The target is an SMI1 / KNR4 family protein from Flavobacteriaceae: MNNEVLPTTYLGRELPKEYVNSIEKGETFPEWLTMFPHTEYEHSTEIEVWSKEYLLSYTYSKSFCNYAFFTRDDIDFSMLQTRDEDTLTPEELQSAFAIGAVNEGFVFINLHDGSLWIWYHDMFCEKVAENFSDFQNLLTKEPVDRDE

The starting design is a 94-residue helical minibinder: PDGLSFEERVKLFKIEDKKNVVFMVKVRQIKKKYKISEKDIRKMRSRSWNALVDLVRGKISYEEAREKLLEIAEEFVKKHEQYPELKELLPILQ

Computed backbone of the complex, before any changes:
């Protein structure tokens, strides 16, 4: 196991304690995220929450999907879009701390308020949890059983 | 299937990805005015991303990827034909 300690800050902002503690303890995370529970939009998406070892490795950004997304050389943050009920500024997105991946994007912590979001490849962002503890409660080993 | 190198496929991916992002952003701008299903937009996004990934991985040719991206968009536009502004976006992908 790597004995290095994750930095507790990113771009001058504190990482949420619950997240750092979980990662430093070496916790593993279930592979499915329940999106928008108890609404008509409820669904599951496959997710990888990155381990401490992966975060400390510079190579996590080199997988093709991550590489293509991170190597966009002309990201226009003015194209940021969210659901009507969500509020996210381009500045908040520029300082986002990525903690994992879904098929079409990245899961990130908004360091301004500790909330959890997905940033999709079409510049659409949506909040999935208010904090890391709530986010963990949405992770499951199997997708939610729904007819849709 | 078309003999292109990985680097050539990445260049073509970036060209088509930029067009797709512009298209998708404009679809969402139109959605704000109308009752367009978020499920339909997410399905279109997922299918389009998969076609782009297939291109760069060499599973389909560049021409096949372009045809698939346009087909996906045309299906979406046809399903929402009551909103003629959507059809005006198709040239972005051509």
């Amino acid at each position: 196991m790597n004995n290095e300690v994750l930095p507790t800050t990113y771009l001058g902002r504190e990482l949420p304690k619950e997240y750092v503690n979980s990662i430093e303890k070496g916790e593993t995370f279930p592979e499915w995220l329940t999106m928008f529970p108890h609404t008509e939009y409820e669904h599951s998406t496959e997710i990888e929450v990155w381990s401490k070892e992966y975060l400390l490795s510079y190579t996590y950004s080199k997988s093709f999907c991550n590489y293509a997304f991170f190597t966009r050389d002309d990201i226009d943050f003015s194209m940021l879009q969210t659901r009507d009920e969500d509020t996210l500024t381009p500045e908040e997105l520029q300082s986002a701390f990525a903690i994992g991946a879904v098929n079409e994007g990245f899961v990130f912590i908004n360091l301004h308020d500790g909330s959890l979001w997905i940033w999709y490849h079409d510049m659409f962002c949506e909040k999935v949890a208010e904090n890391f503890s709530d986010f963990q409660n949405l992770l499951t080993k199997e997708p939610v059983d729904r007819d849709e | 299937p078309d003999g292109l190198s990985f680097e050539e496929r990445v260049k073509l991916f970036k060209i088509e990805d930029k067009k797709n992002v512009v298209f998708m952003v404009k679809v969402r701008q139109i959605k704000k005015k109308y009752k367009i299903s978020e499920k339909d937009i997410r399905k279109m996004r997922s299918r389009s991303w998969n076609a782009l990934v297939d291109l760069v991985r060499g599973k389909i040719s560049y021409e096949e990827a372009r045809e698939k991206l346009l087909e996906i968009a045309e299906e979406f536009v046809k399903k929402h034909e009551q909103y003629p502004e959507l059809k005006e976006l198709l040239p972005i992908l051509q």

The site mixes acidic residues, such as the target's Asp74, Glu104, Asp122 and Glu126, with hydrophobic ones, such as Met79 and Phe124. The binder meets it with helices 1 and 2. All structures and effects on binding described here come from computation, and none has been measured experimentally.

## Round 1: R42M and S46R

What do R42M and S46R, both in binder helix 2, do to the starting design? The pair is computed to be unfavorable and is dropped. Binder Arg42 forms a salt bridge with target Glu126, whereas Met42 only grazes the target. Binder Arg46 replaces serine's hydrogen bonds to target Glu104 with a salt bridge. This round cannot separate the two effects.

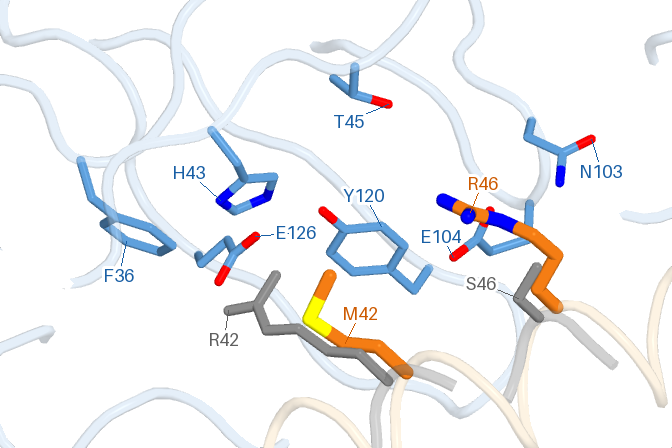
R42M and S46R near target His43, Glu104 and Glu126, with old side chains gray, new ones orange and target residues blue. Dashes in these pictures mark polar contacts in a single prediction; the text counts only contacts that most of the models share.

## Round 2: G3N and R57K

How do G3N, in a binder loop, and R57K, in helix 2, fare? Together they are computed to be neutral, so the starting design stays. Position 3 has no lasting target contact with either residue, and Lys57 gives up only a faint touch on target Cys65.

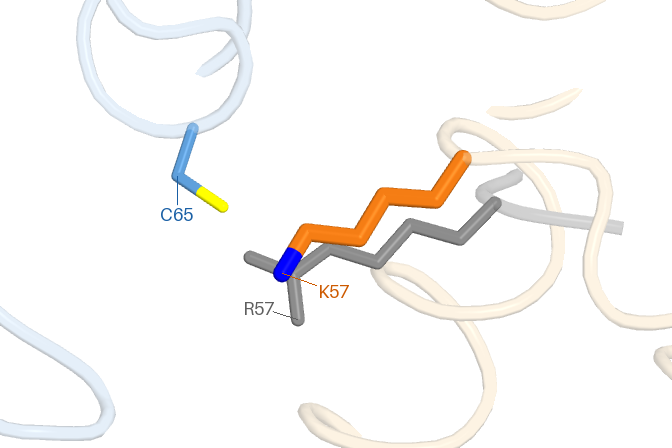
R57K beside target Cys65.

## Round 3: D17R

What happens when D17R reverses a charge in binder helix 1? The swap is computed to be favorable and gives the best design so far. Asp17's salt bridge with target Arg72 goes, while Arg17 lies against target Phe70 and hydrogen-bonds to the backbone of His121. Arginine's reach and hydrogen-bond donors probably suit this spot. Nearby, binder Lys14 takes over from Lys18 in pairing with target Asp74, and binder Phe6 moves from target Phe64 to Phe69.

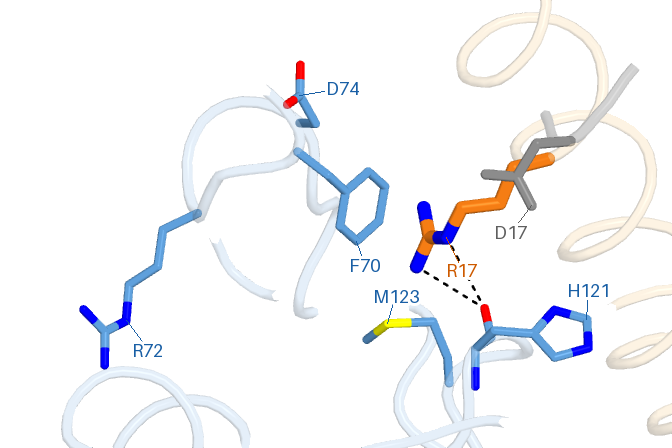
D17R among target Phe70, Arg72, Asp74 and His121.

## Round 4: F6D and L52H

What follows from F6D in helix 1 and L52H in helix 2? They are computed to be unfavorable against the best design so far, and neither is kept. Binder Phe6 rests on target Phe69 and binder Leu52 brushes target His121, but neither replacement holds a contact. Binder Arg45 also loses its salt bridge to target Asp122. Lost hydrophobic packing is a plausible cause.

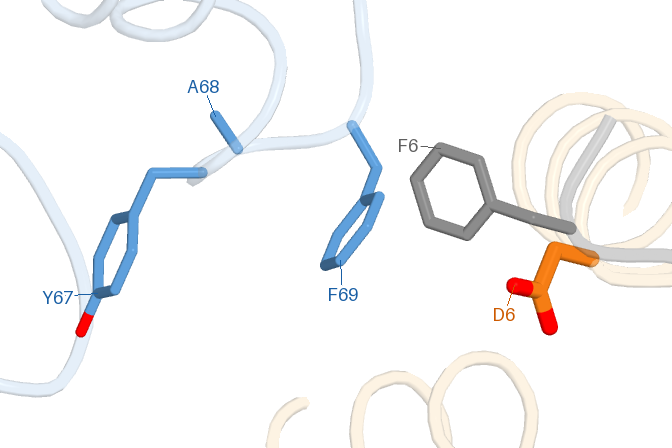
F6D near target Tyr67, Ala68 and Phe69.

## Round 5: E38Y and Y62F

How does the design respond to E38Y in helix 2 and Y62F in helix 3? The combination is computed to be favorable, and both join D17R in the best design so far. Binder Glu38 hardly reaches target Phe124, while Tyr38 packs against target Tyr41, His43 and Glu126 and hydrogen-bonds to that glutamate. Binder Arg42 loses its bridge to the same glutamate, but Val25 and Arg28 gain hydrogen bonds to target Gln81. Position 62 stays out of contact, so Tyr38 is the likelier contributor, though it is not tested alone.

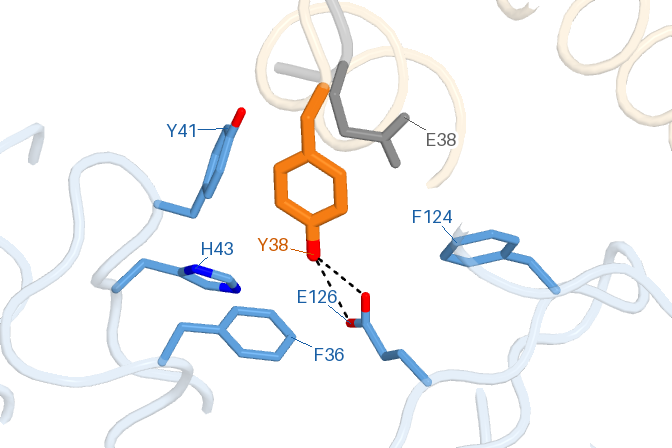
E38Y with target Tyr41, His43, Phe124 and Glu126.

## Round 6: K87R

Does K87R in helix 4 alter the prediction? It is computed to be neutral and is not adopted. The swap preserves the charge, and neither side chain keeps hold of the target.

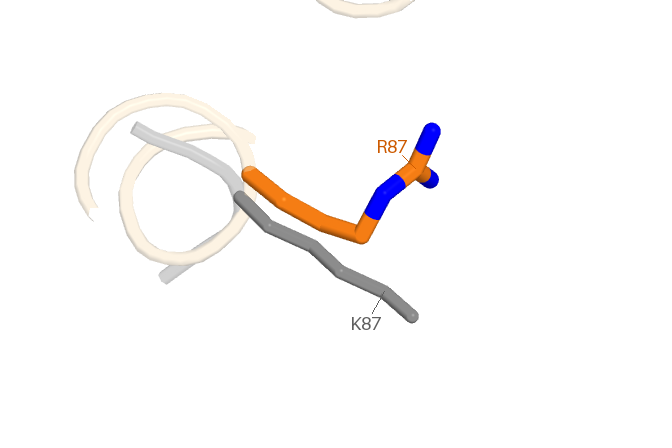
K87R, with no target residue near enough to draw.

## Round 7: N20L

What comes of N20L in helix 1? The computed result is essentially unchanged, so Asn20 stays. Binder Leu20 packs against target His121, which asparagine only skims, but the added contact brings no clear predicted gain.

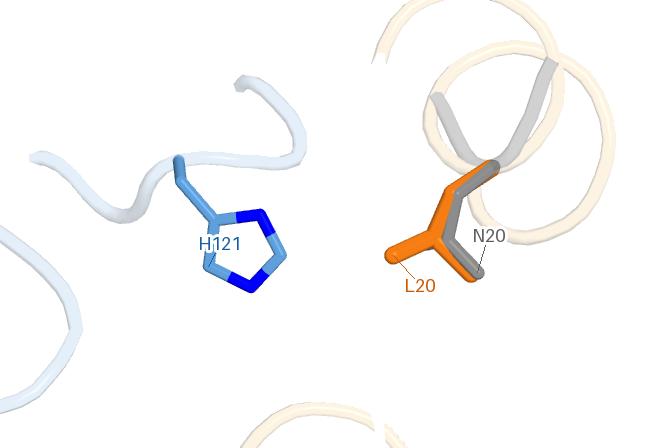
N20L next to target His121.

## Round 8: V22W and V56S

What if two binder valines change, through V22W in helix 1 and V56S in helix 2? The pair is computed to be strongly unfavorable and is discarded. Trp22 makes fuller contact with target Met79 than valine does, while Ser56 loses valine's packing against target Phe69. Hydrogen bonds from binder Arg17 to target His121 and binder Asn50 to target Asn103 also vanish. The added bulk, the lost hydrophobic contact or both could be responsible.

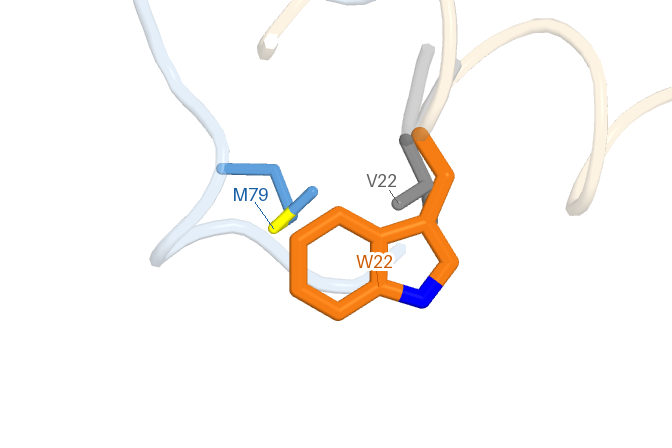
V22W beside target Met79.

## Round 9: M24R

How does M24R in helix 1 compare with the best design so far? It is computed to be strongly unfavorable, and Met24 remains. Both binder side chains lie against target Asp122, and arginine adds a salt bridge, while binder Tyr38 loses contact with target Tyr41. These contacts do not explain so large a setback. One possibility is crowding of positive charge, since binder Arg28 already pairs with that aspartate.

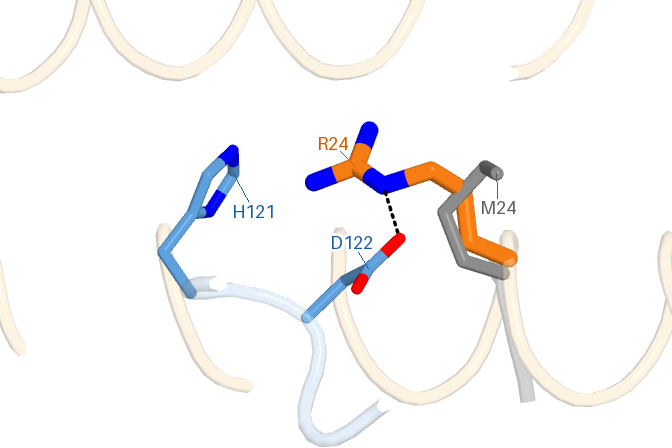
M24R near target His121 and Asp122.

## Round 10: S46R and D54E

What is the effect of S46R with D54E, both in helix 2? This pairing is computed to be neutral and is not carried forward. Binder Ser46 now only brushes target Asn103 and Glu104, and Arg46 forms a salt bridge with the latter. Binder Trp49 and Asn50 lose contacts with target Asn103, perhaps offsetting it. Position 54 engages the target in neither form.

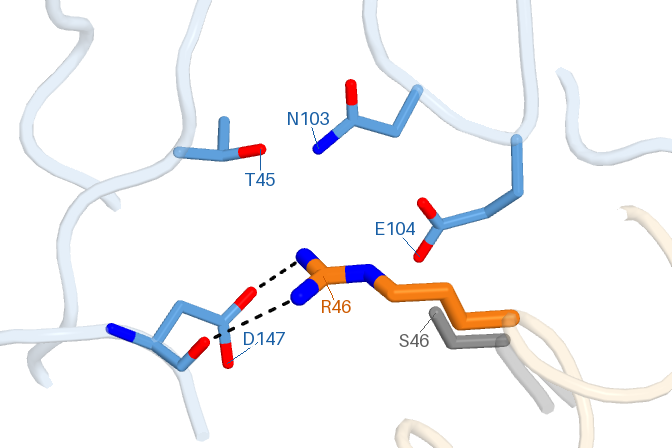
S46R with target Thr45, Asn103, Glu104 and Asp147.

## Round 11: K14M and R45I

Where do K14M in helix 1 and R45I in helix 2 lead? They are computed to be strongly unfavorable, leaving the best design so far unchanged. Binder Lys14 and Arg45 form salt bridges with target Asp74 and Glu104, respectively. Their replacements still touch those acids but cannot pair with their charges. The binder also shifts, losing hydrogen bonds to target Gln81 and His121. The missing charges probably matter, though their shares are unknown.

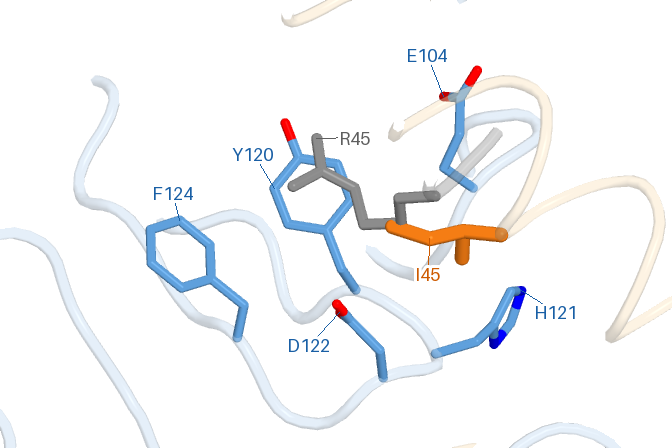
R45I among target Glu104, Tyr120, His121 and Asp122.

## Round 12: M24H and R45V

What about M24H in helix 1 with R45V in helix 2? The combination is computed to be unfavorable and is set aside. Binder His24 retains methionine's packing against target Asp122 and adds a hydrogen bond. Binder Val45 loses arginine's contacts with target Glu104 and Tyr120, which binder Arg42 picks up. This again suggests that position 45 prefers a long, positive side chain, although both of its replacements come with another swap.

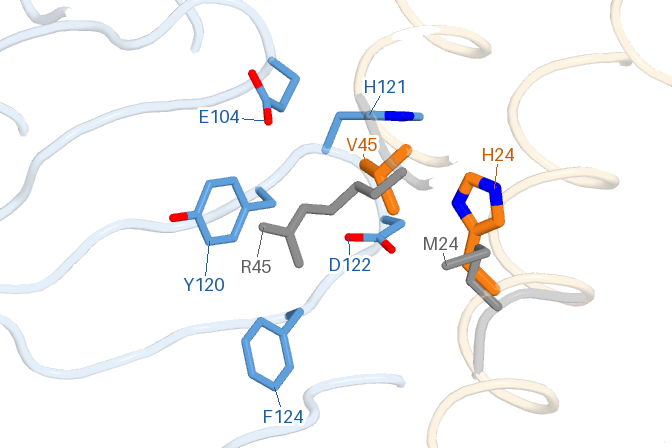
R45V and M24H near target Glu104, Tyr120 and Asp122.

## Round 13: R42M

What does R42M in helix 2 do alone? The single swap is computed to be unfavorable, so Arg42 is retained. In the best design so far, this binder arginine hydrogen-bonds to target His43 and forms a salt bridge with Asp147. Methionine keeps only the packing against the histidine, and binder Arg28 and Tyr38 lose contacts too. The charged tip appears to matter, which may also account for part of round 1.

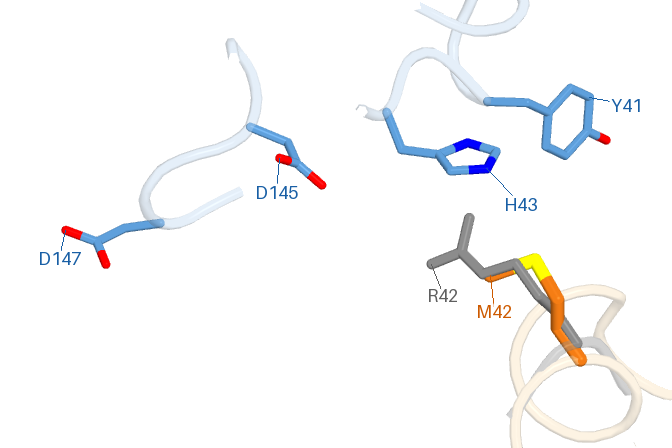
R42M with target Tyr41, His43, Asp145 and Asp147.

## Round 14: V21A

How does V21A in helix 1 turn out? It is computed to be neutral, and valine stays. Binder Val21 touches target Asp122 and Met123, while alanine reaches only the aspartate. The extra packing seems dispensable here.

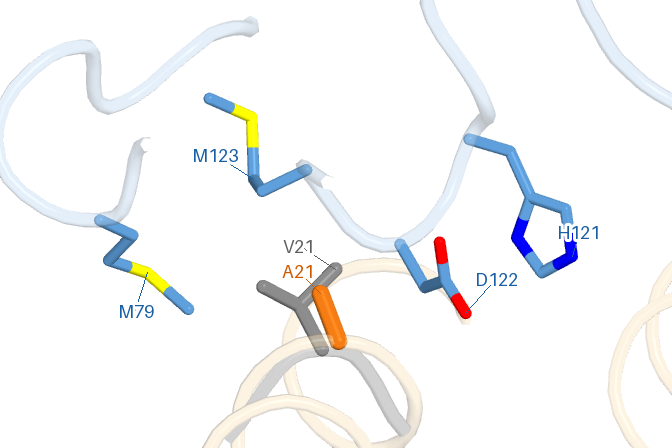
V21A near target Met79, Asp122 and Met123.

## Round 15: K14R and R17F

What results from K14R and R17F together in helix 1? The swaps are computed to be unfavorable and are dropped. Binder Arg14 preserves lysine's salt bridge with target Asp74. Binder Phe17 settles against target Phe69 and His121 instead of Phe70, and its ring cannot make arginine's hydrogen bonds to the target backbone at Asp74 and His121. Their loss is a likely cause, but K14R cannot be ruled out.

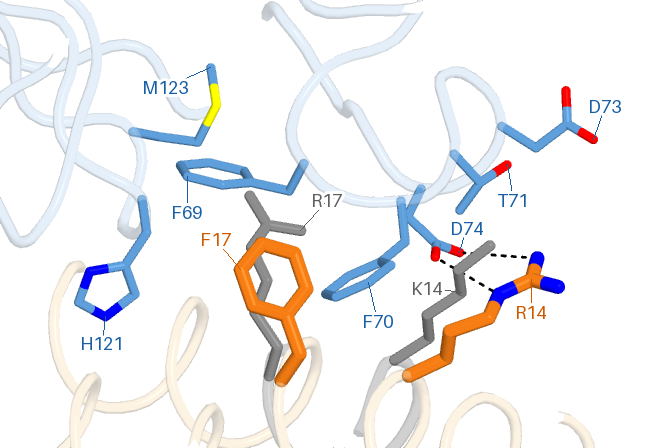
R17F and K14R among target Phe69, Phe70, Asp74 and His121.

## Round 16: R28F

What does R28F in helix 1 bring? It is computed to be unfavorable and is not kept. Binder Arg28 packs against target Gln81 and Phe124, hydrogen-bonds to Gln81 and the Asp122 backbone, and pairs with that aspartate's charge. Phenylalanine keeps the packing and adds target Thr82, but makes none of the polar links. Packing alone apparently cannot replace them.

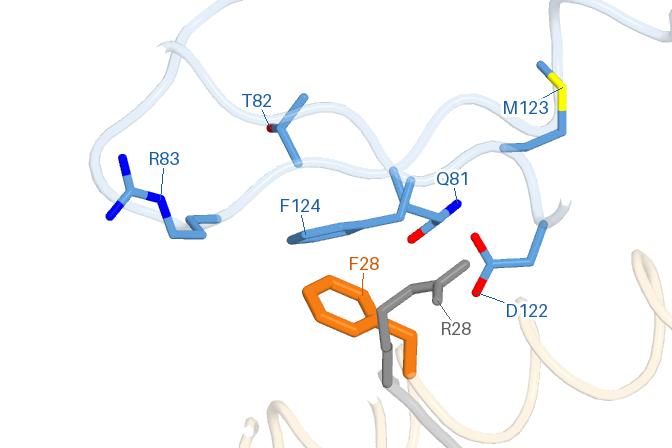
R28F with target Gln81, Thr82, Asp122 and Phe124.

## What the predictions favor

The best design overall carries D17R, E38Y and Y62F, and is computed to be far more favorable than the start, with a confidently predicted interface.

Its sequence is: PDGLSFEERVKLFKIERKKNVVFMVKVRQIKKKYKISYKDIRKMRSRSWNALVDLVRGKISFEEAREKLLEIAEEFVKKHEQYPELKELLPILQ

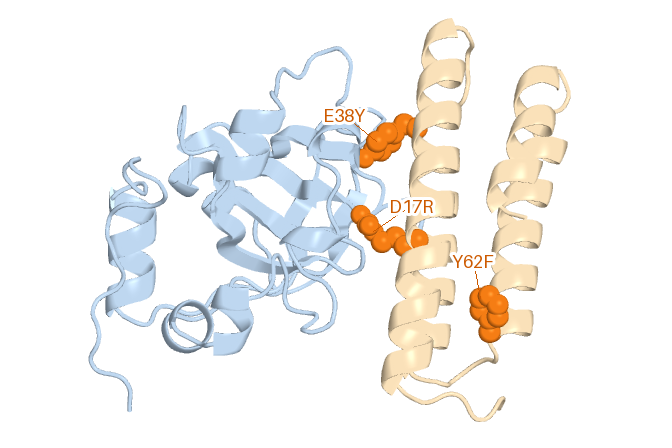
The whole complex, with the target pale blue, the binder pale orange and the side chains changed by D17R, E38Y and Y62F as orange spheres.

The predictions favor long, positive binder side chains with specific polar partners. Arg17 reaches the target backbone at Asp74 and His121, Arg28 engages target Gln81 and Asp122, and Arg42 meets target His43 and Asp147. Single swaps support all three. Paired swaps suggest also keeping positive charges at binder positions 14 and 45, opposite target Asp74 and Glu104.

Around these, the modelled interface uses aromatic and hydrophobic side chains. Binder Tyr38 offers a ring to target Tyr41 and His43 and a hydrogen bond to Glu126. Binder Phe6 and Val56 cover target Phe69, and binder Trp49, which is never varied, lies against target Tyr67, Asn103, Glu104 and His121.

The predictions argue against making the interface arginines hydrophobic and, less certainly, against placing polar residues opposite target Phe69. They also discourage adding arginine beside every target acid: at binder position 46 it shows no clear benefit, and at position 24 uncharged methionine is strongly preferred to it.